# Mutating a minibinder against a bacterial NinB family protein

Target, a bacterial NinB family protein: MKRLFQMRHDNPQRLVIADRAIAELLERVGAGQDTEIEIREPRRTLDANACMWATLGDIAKQLDWPHTDAGGKIVIGKMPADSWKAVLTAAFEQQVRQAQGLDGGMVMLGARTSQYSRRKMGEFIEFVHAEGSERGVQWSAKAEEELATWAPVRRAA

Starting minibinder: MSKEEIQKEAEKLLKLNEEMQKEFGEKQKEYLKIIKENKDGDPRKFRRAERKLRDNDSYQSGFNAFFFKSSTKLIRKYKQ

The structures and binding effects described here are model predictions, and experiments might show something different.

## The two binder helices

The first mutant combines I to F at position 6 with Q to L at position 28, and is expected to reduce affinity sharply. In the binder's first helix, I6 only grazes target I76, and Q28 has no steady partner. The mutant cannot be placed confidently on the target, a loss those sparse contacts do not explain.

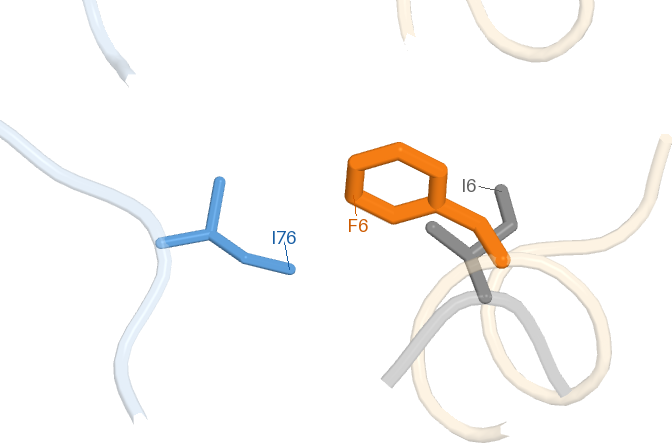
I to F at position 6 near target I76, with the old side chain gray, the new one orange and target residues blue. In every panel, a dashed line is a polar contact in that particular model; the text counts only contacts that most of the models share.

S to Y at position 71, in the second helix, is also expected to reduce affinity greatly. Binder S71 rests against target W65 and P66, and with tyrosine there, no reliable binding arrangement emerges. The ring is probably too large for the space.

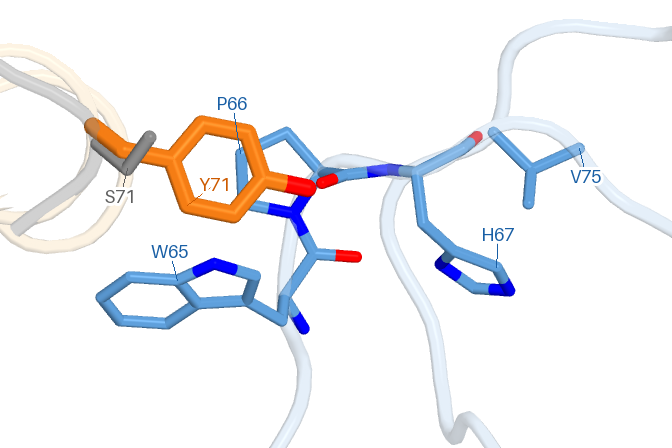
S to Y at position 71, overlaid on the incumbent's pose, with target W65, P66, H67 and V75.

Pairing S to E at position 58 with S to V at position 61 leaves predicted affinity about the same. These second-helix serines hydrogen-bond to target R97 and Q94, respectively. Binder E58 finds no lasting contact, while V61 lies against both target residues, so new packing may offset the lost bonds.

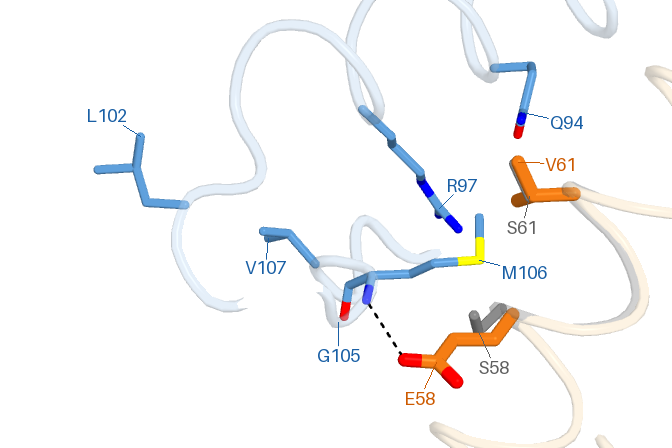
S to V at position 61 and S to E at position 58, with target residues including Q94, R97 and V107.

S to Y at position 58 is likewise expected to make little difference. The hydrogen bond to target R97 gives way to a glancing contact, suggesting that the bond contributes little. The starting design remains the incumbent.

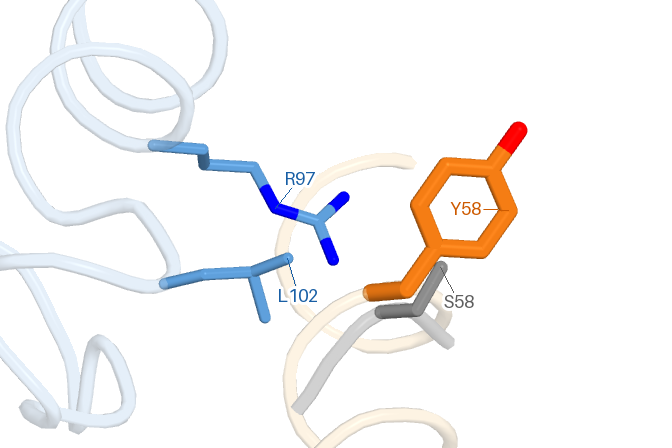
S to Y at position 58, with target R97 and L102.

## Around target W65, P66 and I74

Together, S to A at position 71 and K to E at position 79 are expected to enhance affinity. Binder A71 keeps the serine's contacts with target W65 and P66, and a methyl group plausibly suits those rings better than a hydroxyl does. Binder K79 only brushes target R135, whereas E79 sits near the like charge of target D64. That makes alanine the likelier contributor, though neither mutation is tested alone. Both are carried forward.

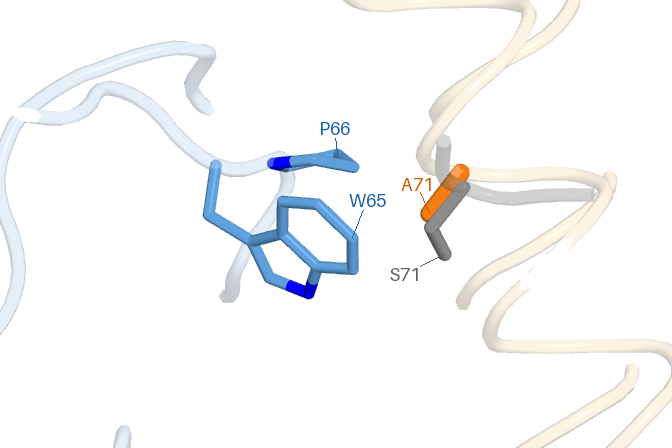
S to A at position 71, with target W65 and P66.

A mutant with L to A at position 14 and D to P at position 57 is expected to reduce affinity severely. Binder L14 touches target P66, H67 and I74, while A14 no longer reaches P66. Binder position 57 trades a faint contact with target V107 for packing against M106. New contacts from binder E18, Q21 and S61 to target T68, L109 and V107, respectively, do not compensate. Lost nonpolar packing, proline strain in the second helix, or both could be responsible.

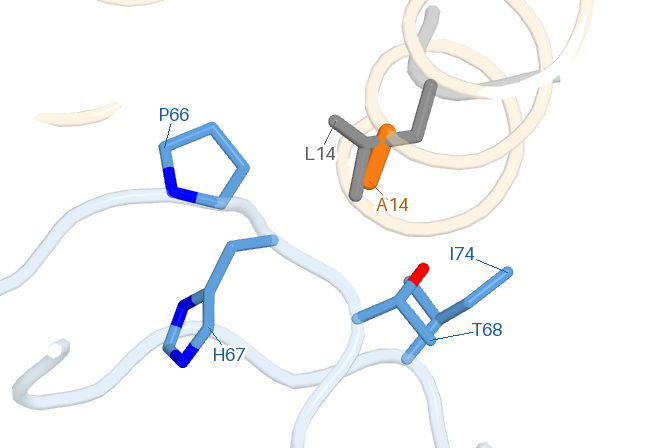
L to A at position 14, with target P66, H67, T68 and I74.

With E to Y at position 11 and Y to W at position 78, expected affinity holds roughly steady, and the incumbent stays. Each new ring keeps its predecessor's partner, target I74 and I76 respectively. Binder Q7 loses its hydrogen bond to the target I74 backbone, but binder E79 is no longer close to target D64, so a loss and a gain may cancel.

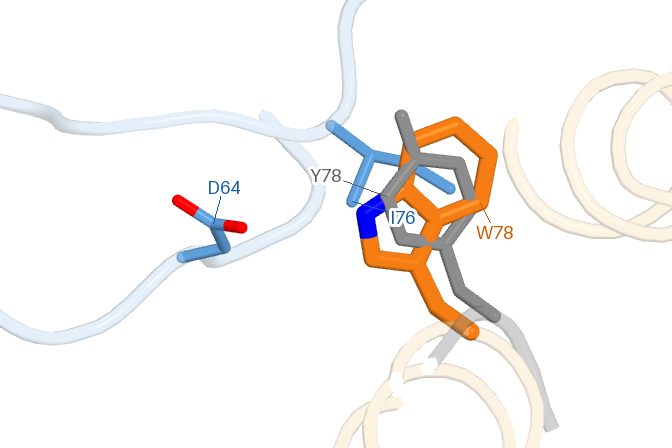
Y to W at position 78, with target D64 and I76.

On its own, E to F at position 11 is expected to reduce affinity. Phenylalanine still lies against target I74, and binder Q7 again loses its bond to that residue's backbone. An aromatic ring here seems to disturb the neighbouring bond, perhaps with nothing to offset it this time.

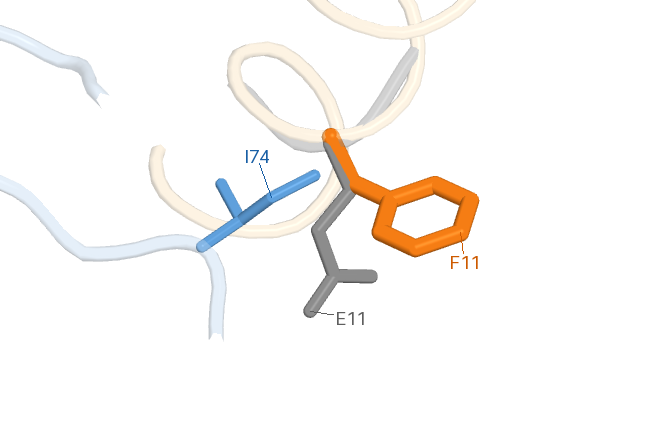
E to F at position 11, with target I74.

## Along the binder's second helix

Combining G to E at position 62 with I to L at position 75 lowers predicted affinity. Binder position 62 only skims target Q94 with either residue. Binder I75 meets target D64, W65 and P66, but leucine, branched differently, misses P66. That gap may explain the result, although a cost from the glutamate cannot be excluded.

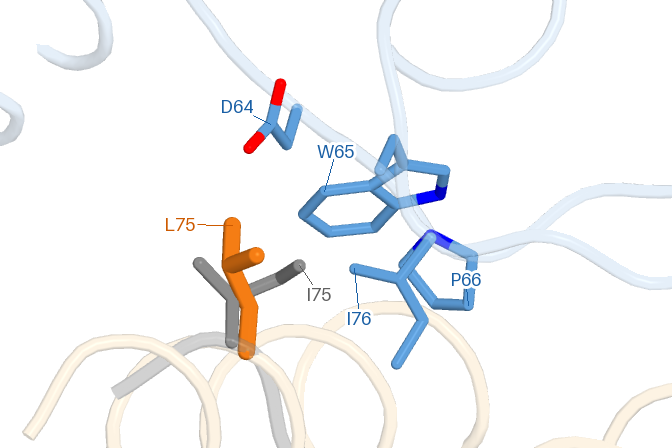
I to L at position 75, with target D64, W65, P66 and I76.

F to Q at position 68, made with A to P at position 71, is expected to reduce affinity drastically. Binder F68 nestles among target W65, V87, L88, A91 and E131, with binder A71 alongside on target W65 and P66. The mutant has no dependable placement. Glutamine puts a polar group in a largely hydrophobic pocket and proline can distort a helix, so either might suffice.

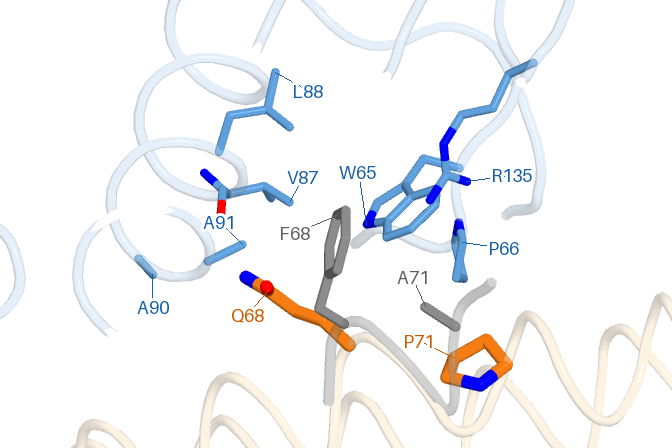
F to Q at position 68 and A to P at position 71, overlaid on the incumbent's pose, with target residues including W65, P66, V87 and L88.

A to G at position 65 is expected to enhance affinity. Binder A65 presses against target Q94, which glycine hardly reaches. The contacts do not explain the gain, especially as glycine usually destabilizes helices, but removing the methyl group may let the helix settle more comfortably. G65 joins the incumbent.

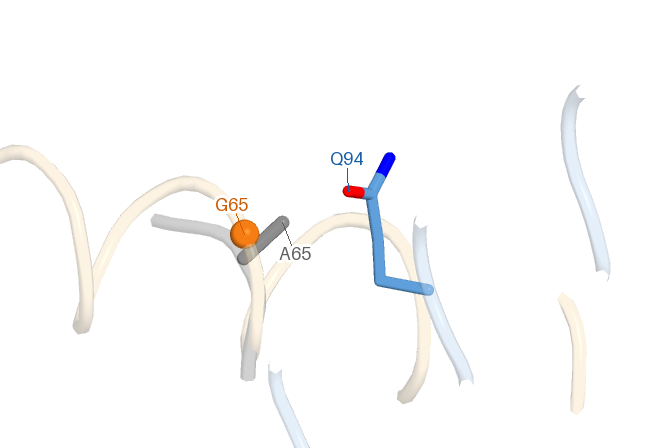
A to G at position 65, with target Q94.

For D to S at position 57, the prediction is essentially unchanged affinity. The side chain's contact shifts from target L109 to M106, apparently an even exchange, and the incumbent keeps its aspartate.

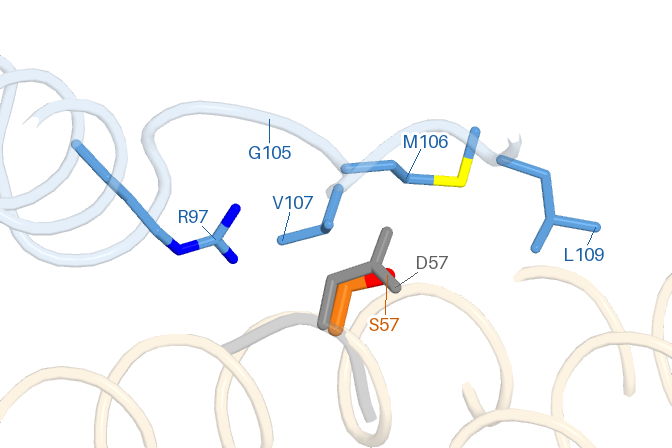
D to S at position 57, with target residues including M106, V107 and L109.

F to L at position 68 is expected to reduce affinity steeply. Where phenylalanine occupies the pocket around target W65, V87 and L88, leucine leaves the binder without a convincing bound position. This single mutation suggests that hydrophobicity is not enough, and that the pocket needs the ring's size or flat shape.

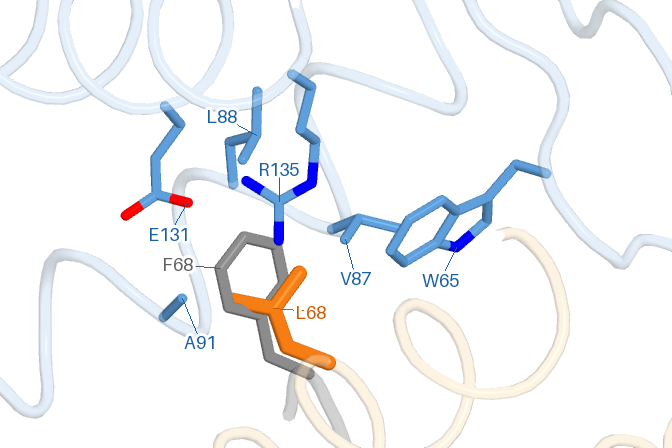
F to L at position 68, with target W65, V87, L88, A91, E131 and R135.

Changing A to I at position 71 reduces expected affinity. Isoleucine retains the contacts with target W65 and P66, while binder A10 gains target P66 and binder S61 gains target R97. However, binder I75 loses target D64. The extra bulk probably shifts the binder, consistent with the heavier penalty for tyrosine here.

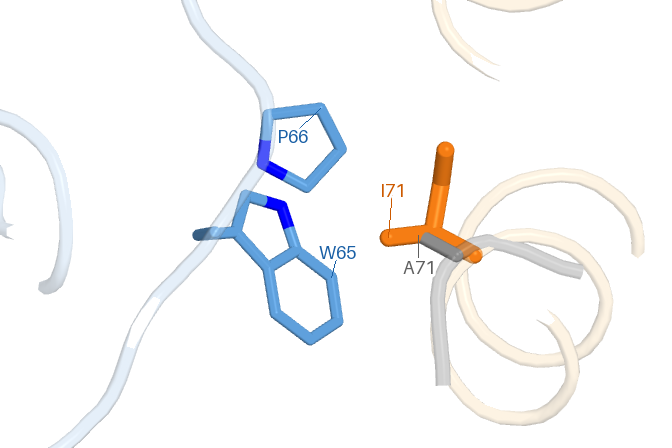
A to I at position 71, with target W65 and P66.

S to Q at position 61 is expected to reduce affinity as well. In the incumbent, S61 makes only light contact with target Q94 and R97, and glutamine is just as loosely engaged with target A90, E93 and Q94. A longer polar side chain may be costly to accommodate without a firm partner.

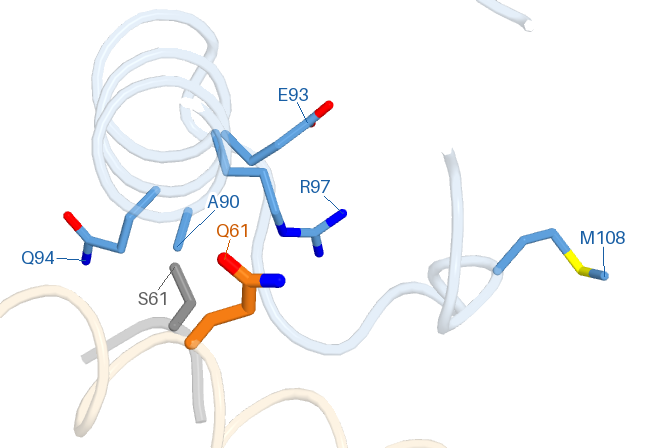
S to Q at position 61, with target A90, E93, Q94, R97 and M108.

## The first helix beside target H67

L to V at position 14 is expected to enhance affinity, and is kept. Valine preserves leucine's contacts with target H67, I74 and P66, the one lost in the alanine mutant. Binder K15 now meets target I74, binder E18 hydrogen-bonds to target T68, and binder L74 reaches target P66. Binder E79 also no longer sits near target D64. A slightly shorter nonpolar side chain may let both helices seat more closely.

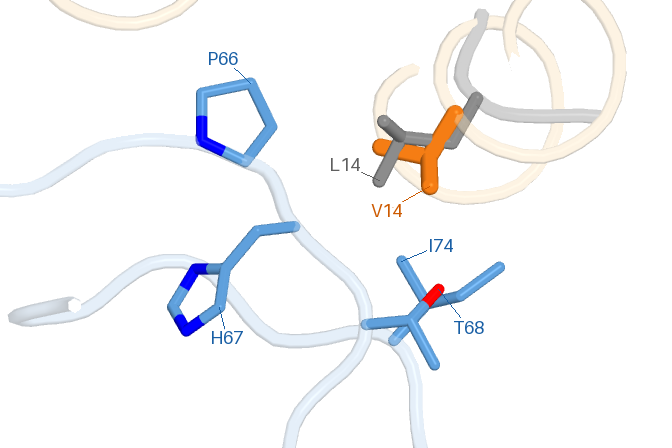
L to V at position 14, with target P66, H67, T68 and I74.

## The whole interface

The best design carries L to V at position 14, A to G at position 65, S to A at position 71 and K to E at position 79. Together these are expected to enhance affinity greatly over the start, and the interface is modelled with confidence.

Final sequence: MSKEEIQKEAEKLVKLNEEMQKEFGEKQKEYLKIIKENKDGDPRKFRRAERKLRDNDSYQSGFNGFFFKSATKLIRKYEQ

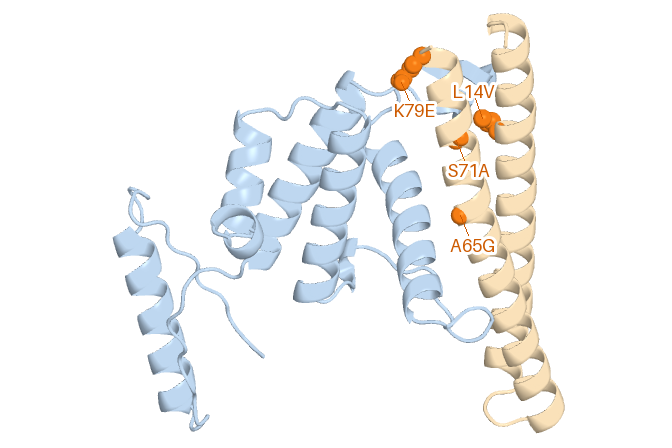
The final complex, with the target pale blue, the binder pale orange and side chains that differ from the start as orange spheres.

The predictions favor a binder that anchors F68 in the pocket formed by target W65, V87, L88, A91 and E131. Around target W65 and P66 they favor closely fitted nonpolar side chains: a small alanine at binder position 71, isoleucine at 75 and valine at 14. Binder A10 and Y78 cover target I76, while binder Q7, E18 and T72 hydrogen-bond to the target's I74 backbone, T68 and R135, respectively. Facing target Q94, glycine is preferred to alanine at binder position 65, and position 58 appears tolerant.

The same predictions argue against replacing the binder's ring at 68, adding bulk at 71, or placing phenylalanine at 11 or glutamine at 61. Prolines in the second helix and alanine at 14 also look risky, although each appears only alongside another mutation.